A nanobody against an HTH rpiR-type domain

A tyrosine on a loop was the landmark of this site, and the starting nanobody gathered framework, CDR1 and CDR2 side chains around it. The target was an HTH rpiR-type domain-containing protein from Lachnospiraceae, possibly just one domain of it. All structures and binding outcomes here were computed, and none was checked by experiment.

Target sequence: MLLEKLQEHKNFTAHEKDVAEYILSHLDQISELSAGELAKASYTSKATVVRLSQKLGLNGFQDLKITLTAEINQKSGSINCLQTSR

Starting nanobody: QVQLQESGGGLVQPGGSLRLSCAASGDISNVLNMGWYRQAPGHQRELVAVKYSSGNTKYTESVKGRFTISRDNARKMVYLQMNSLKPEDTAVYYCNALILGPSGGGRRLHEYWGQGTQVTVSS

Backbone model:
Amino acid sequence: MLLEKLQEHKNFTAHEKDVAEYILSHLDQISELSAGELAKASYTSKATVVRLSQKLGLNGFQDLKITLTAEINQKSGSINCLQTSR
Amino acid sequence: QVQLQESGGGLVQPGGSLRLSCAASGDISNVLNMGWYRQAPGHQRELVAVKYSSGNTKYTESVKGRFTISRDNARKMVYLQMNSLKPEDTAVYYCNALILGPSGGGRRLHEYWGQGTQVTVSS
Repeated sequence: MLLEKLQEHKNFTAHEKDVAEYILSHLDQISELSAGELAKASYTSKATVVRLSQKLGLNGFQDLKITLTAEINQKSGSINCLQTSR
Repeated sequence: QVQLQESGGGLVQPGGSLRLSCAASGDISNVLNMGWYRQAPGHQRELVAVKYSSGNTKYTESVKGRFTISRDNARKMVYLQMNSLKPEDTAVYYCNALILGPSGGGRRLHEYWGQGTQVTVSS
């Protein structure tokens, strides 16, 4: 669901789209970056990263990282459980 | 420690082509971004092109379709092929790298710059 919102770009500015696309292409690295480092790496601003997090209904970039990590782990665990039960 | 050295700049007529090269020394295995900036007299330095570790690229609007960034990891080289050059492309071009430090405490982005190479587009 967070992954879907990042892909949809609903009501994102151009810079917010740049941040969202960076996140989607670097999922394994996002937990290692601060909001400022993500902004630097995506050629946007820290304010853009914060505004994107708010548009996603989250309490800042740390909440985004925690929520994203949990969603990825849940989808991987669910897929693995279904495959294993067969 | 990473060091970057540009080459391939020069004087070219409008509509011409140049290929810039950036030689990296040191360990670039943890690079997030490698790219090119430019700065014309009286202007701020601006991003031109970047290649992400994912393989994705980003270009500033004024160079899309004319410039191509590529990377040769085996030779530790990054290239900027510049076609259909315009007088507005006249600037000093800088190679840039963003490298993520080792995992664990104190992991930080590190930024490296080359010394620059002059590109002049004039009749």

Numbering is sequential along each chain and follows no antibody scheme. The landmark, target Tyr43, lay against the binder's Asn33, Leu47, Val50, Tyr52 and Lys58. The binder's Lys58, Arg107 and Glu111 formed salt bridges with target Asp18, Glu32 and Lys40, respectively. Every change was made to the best binder so far, called the reference.

The first design put methionine in place of both Tyr52 and Ser53 in CDR2, and glutamate in place of Gly101 in CDR3. Predicted binding improved, and this became the reference. Met52 kept the tyrosine's contacts with target Tyr22 and Tyr43, while Met53 took over the packing against target His26. Glu101 made no lasting contact, but the binder's Arg108 gained a salt bridge to target Glu37. Flexible methionine may fit well among these rings, though no single change could be credited.

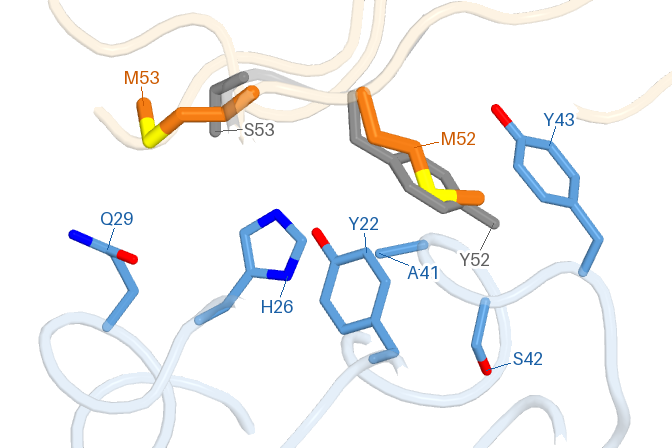
Methionine in place of Tyr52 and Ser53 beside target Tyr22, His26 and Tyr43, with old side chains gray, new ones orange and target residues blue. In every panel, a dashed line is a polar contact in that particular model; the text follows the consensus of the predictions, so the two can differ.

The mutant with leucine in place of Asn33, serine in place of Met53 and aspartate in place of Glu111 was expected to bind far less avidly than the reference. It could not be placed reliably on the target. Leucine cannot reproduce the hydrogen bonds from Asn33 in CDR1 to target Tyr43 and the Ala41 backbone, and the shorter aspartate may struggle to reach target Lys40. Either could have contributed.

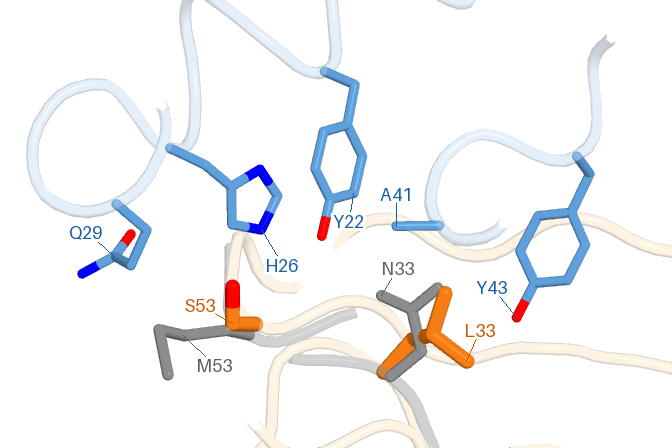
Leucine in place of Asn33 and serine in place of Met53, laid onto the reference pose near target His26, Ala41 and Tyr43.

Serine in place of Met53, on its own, registered as probably neutral for predicted affinity, and methionine stayed. Where methionine had rested on target His26, serine only grazed His26 and Gln29. That packing was apparently dispensable, which pointed to Met52, Glu101 or both as the source of the earlier gain.

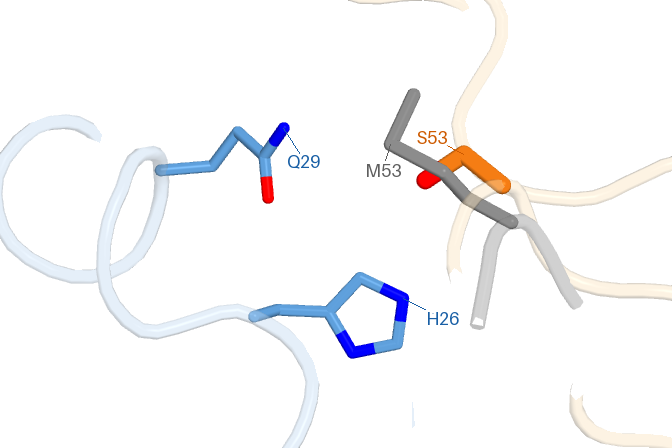
Serine in place of Met53, with target His26 and Gln29.

For the variant with glutamate in place of Ser54 in CDR2, computed affinity fell sharply. The serine had just brushed target Ser25 and His26, whereas glutamate packed against His26. Elsewhere, binder Leu109 gained contact with target Lys40, and binder Leu32 lost target Gln29. I suspect that a longer, charged side chain was costly to desolvate beside an already acidic surface.

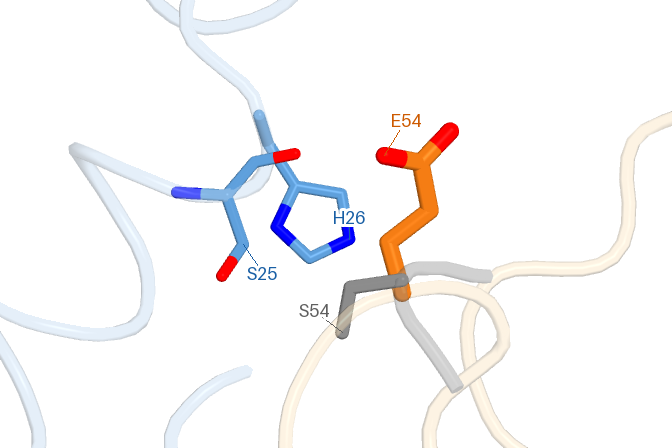
Glutamate in place of Ser54, with target Ser25 and His26.

The verdict on threonine in place of Arg108 in CDR3 was essentially unaffected binding in the prediction, and arginine was retained. The salt bridge to target Glu37 dwindled to a glancing touch. Ion pairs exposed to water often contribute little, which may have been the case here.

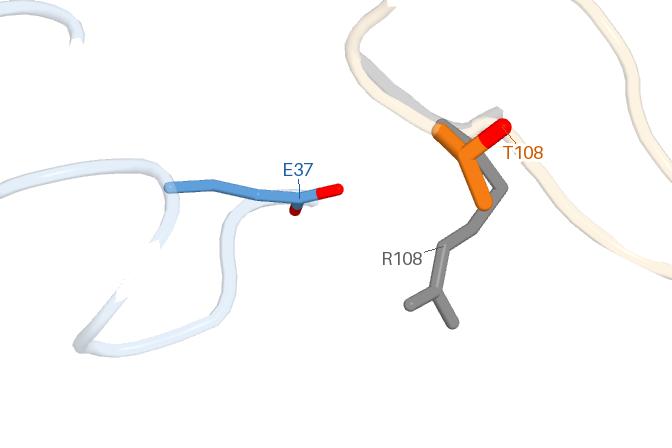
Threonine in place of Arg108, with target Glu37.

With isoleucine in place of Leu32 in CDR1 and valine in place of Glu111 in CDR3, predicted binding was greatly reduced, and no dependable complex emerged. Leu32 had leaned on target Gln29, and Glu111 had both packed and paired its charge with target Lys40. Valine cannot form that salt bridge, but the altered branching at position 32 may also have mattered.

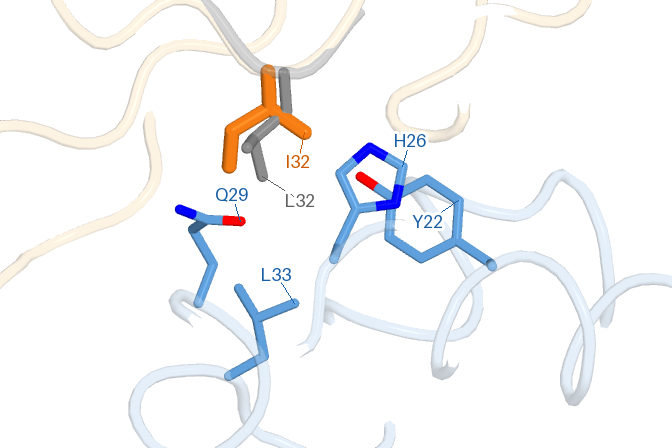
Isoleucine in place of Leu32, laid onto the reference pose near target Gln29 and Leu33.

The mutant with tryptophan in place of Met53 was expected to bind less avidly than the reference. Despite its size, the indole scarcely reached target His26. Binder Leu109 picked up target Lys40, while binder Arg108 lost its salt bridge, which had already looked expendable. Since serine was tolerated here, awkward bulk seemed a likelier cause than lost packing.

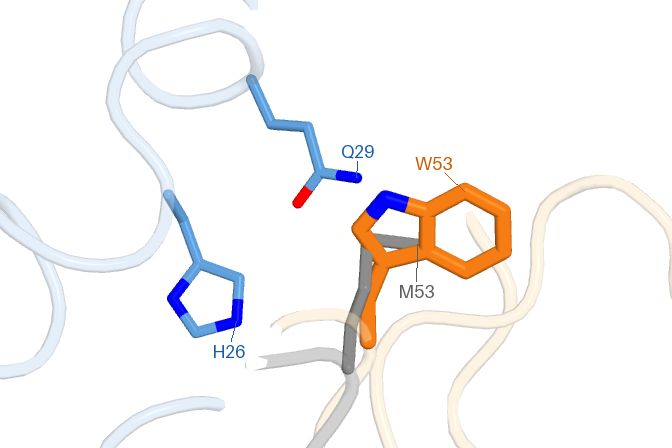
Tryptophan in place of Met53, with target His26 and Gln29.

Tyrosine in place of Met52, together with phenylalanine in place of His110 in CDR3, was flagged for a large predicted loss of affinity. The binding geometry became uncertain. Met52 had sat against target Tyr22 and Tyr43, while His110 had no consistent partner. Tyrosine had been accommodated in the starting nanobody, so its return could not simply be blamed, and phenylalanine might have disturbed CDR3.

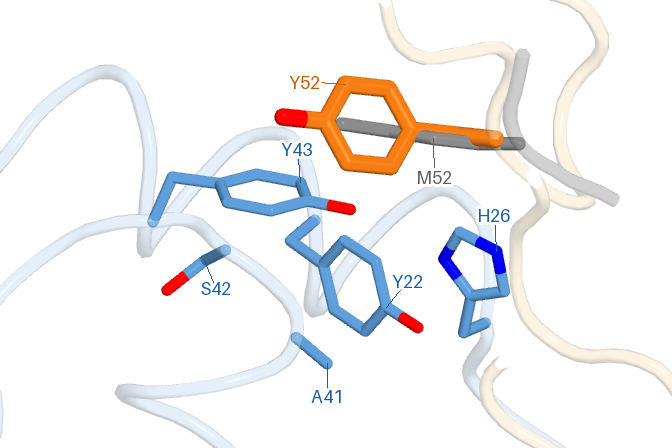
Tyrosine in place of Met52, laid onto the reference pose near target Tyr22, His26 and Tyr43.

For the variant with threonine in place of Leu100 in CDR3, modelled affinity dropped steeply. Leucine had lain across target Gln29 and Glu32, but threonine merely skimmed Gln29. The salt bridges from binder Arg107 and Arg108 to target Glu32 and Glu37 also disappeared. Leucine probably covered the aliphatic stems of those polar target side chains and helped position the rest of the loop.

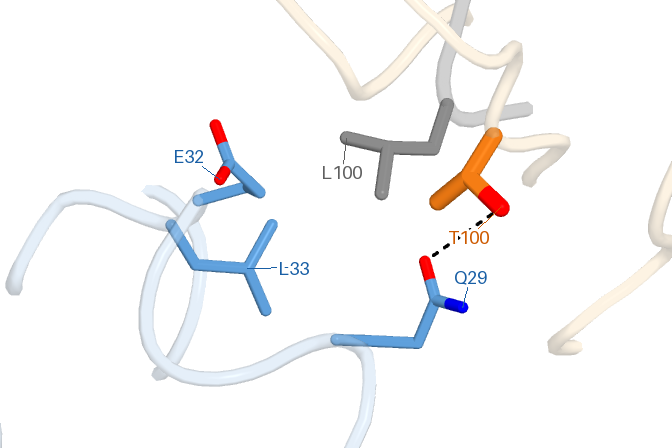
Threonine in place of Leu100, with target Gln29, Glu32 and Leu33.

The upshot of asparagine in place of Ser54 and valine in place of Lys58, both in CDR2, was much poorer predicted binding, with no trustworthy placement on the target. Lys58 had done double duty, pairing with target Asp18 and lying along Tyr43, and valine has neither its charge nor its reach. Position 54 had already been sensitive to a larger residue, however, so the cause remained ambiguous.

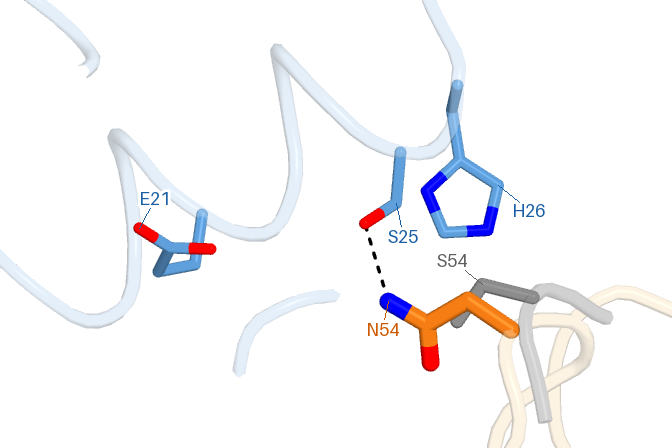
Asparagine in place of Ser54, with target Glu21, Ser25 and His26.

With alanine in place of Val31 in CDR1, predicted binding improved, and this design became the reference. Neither side chain engaged the target steadily, so the contacts did not explain the gain. An indirect effect on loop shape was possible.

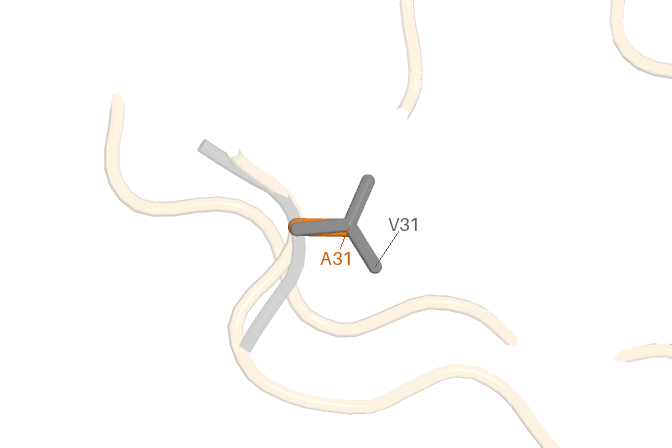
Alanine in place of Val31, with no target residue near enough to draw.

The mutant with glycine in place of Asn30 in CDR1 and leucine in place of Asn56 in CDR2 was expected to bind more avidly than the reference, and both changes were carried forward. Position 30 had no stable contact before or after. Asn56 had hardly met target Ser25, whereas leucine settled onto Glu21 and Ser25, a helical turn apart. That added packing was the visible explanation, although glycine may have helped through the backbone.

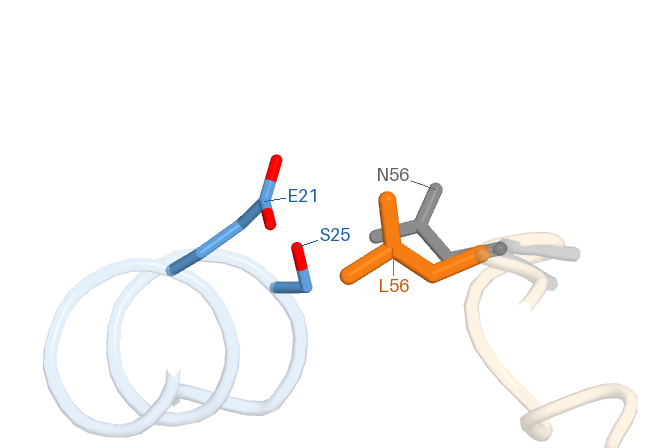
Leucine in place of Asn56, with target Glu21 and Ser25.

Tryptophan in place of Leu100 registered as a large loss of computed affinity. Leucine by then covered target Gln29, Glu32 and Leu33. Tryptophan left Gln29, kept Glu32 and Leu33, reached Glu37 and donated a hydrogen bond to Glu32. Binder Leu109 also gained target Lys40, but the binder's Leu32, Leu56 and Leu98 lost their contacts with target Leu33, Ser25 and Ala41, respectively. The large ring seemed to win local contacts by unseating the wider interface.

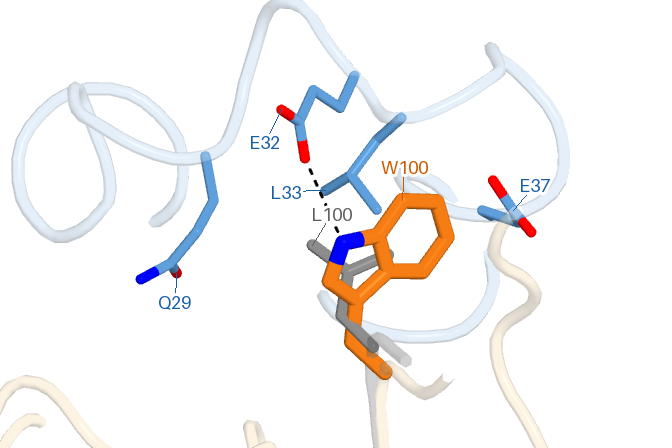
Tryptophan in place of Leu100, with target Gln29, Glu32, Leu33 and Glu37.

For the variant with asparagine in place of Met52, predicted affinity fell a long way. In this reference, methionine spanned target Tyr22, His26 and Tyr43. Asparagine kept only His26, and binder Ser54 lost its own packing against that histidine. A short polar amide was presumably a poor partner for the tyrosine rings.

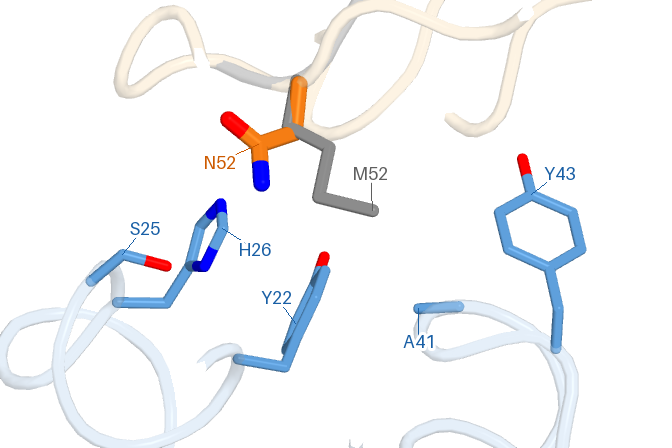
Asparagine in place of Met52, with target Tyr22, His26 and Tyr43.

The bottom line on valine in place of Met52 was much poorer modelled binding. Valine held target Tyr22 and His26 but missed Tyr43, and the binder's Leu32, Ser54 and Leu56 came away from target Gln29, His26 and Ser25, respectively. Hydrophobicity alone was apparently insufficient. Both shorter replacements had lost Tyr43, suggesting that reach mattered.

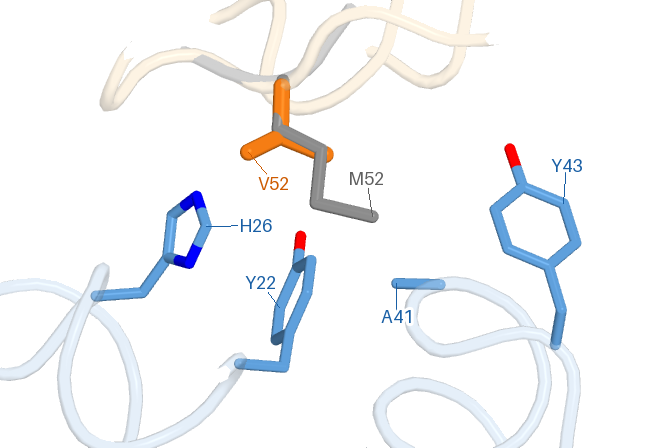
Valine in place of Met52, with target Tyr22, His26 and Tyr43.

With tryptophan in place of Val50 in CDR2 and glutamate in place of Leu98 in CDR3, predicted binding was severely reduced, and the nanobody found no convincing orientation. Val50 had abutted target Tyr43, and Leu98 had covered target Lys40 and Ala41. Tryptophan may have crowded the tyrosine, or glutamate may have buried a charge despite the nearby lysine. The two effects were not separated.

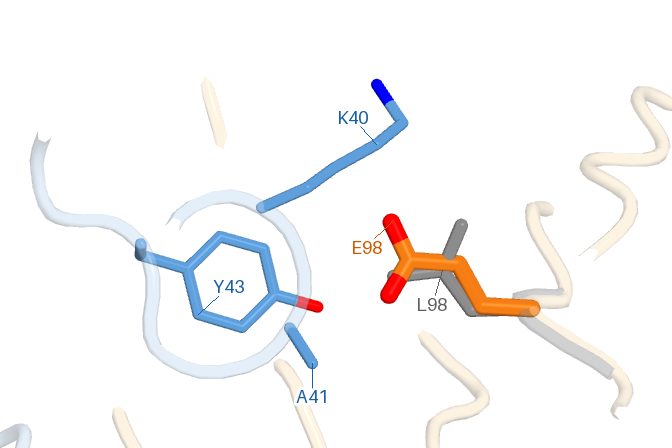
Glutamate in place of Leu98, laid onto the reference pose near target Lys40, Ala41 and Tyr43.

The best design overall carried Gly30, Ala31, Met52, Met53, Leu56 and Glu101. It was predicted to bind far better than the starting nanobody, with a confidently modelled interface.

Final sequence: QVQLQESGGGLVQPGGSLRLSCAASGDISGALNMGWYRQAPGHQRELVAVKMMSGLTKYTESVKGRFTISRDNARKMVYLQMNSLKPEDTAVYYCNALILEPSGGGRRLHEYWGQGTQVTVSS

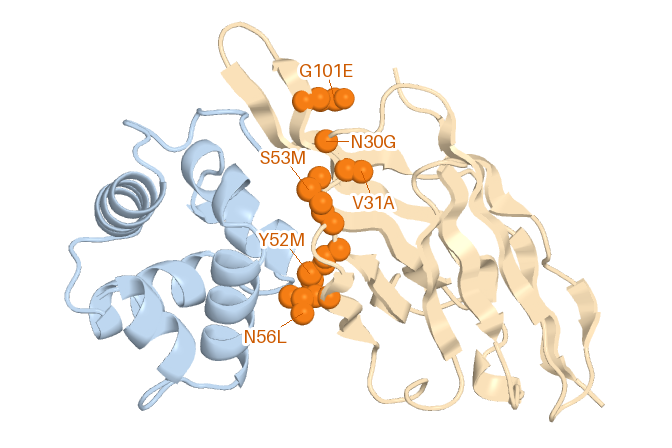
The final complex, with the target pale blue, the binder pale orange and side chains that differ from the start as orange spheres.

For this target, the predictions favored medium-sized nonpolar side chains bordered by complementary charges. Binder position 52 did best with a long, flexible residue spanning target Tyr22, His26 and Tyr43. Position 100 preferred leucine over target Gln29, Glu32 and Leu33, and leucine at 56 probably helped against target Glu21 and Ser25. Around target Lys40, Ala41 and Tyr43, the best binder kept the hydrogen bonds of Asn33 and the packing of Leu47, Val50 and Leu98. It also kept Lys58 and Glu111 paired with target Asp18 and Lys40, although none of these retained residues was changed alone. Binder Arg108 could give way to threonine, and Met53 to serine, at little predicted cost. The changes to avoid, by these predictions, were short side chains at 52, glutamate at 54, threonine at 100, and tryptophan at either 53 or 100.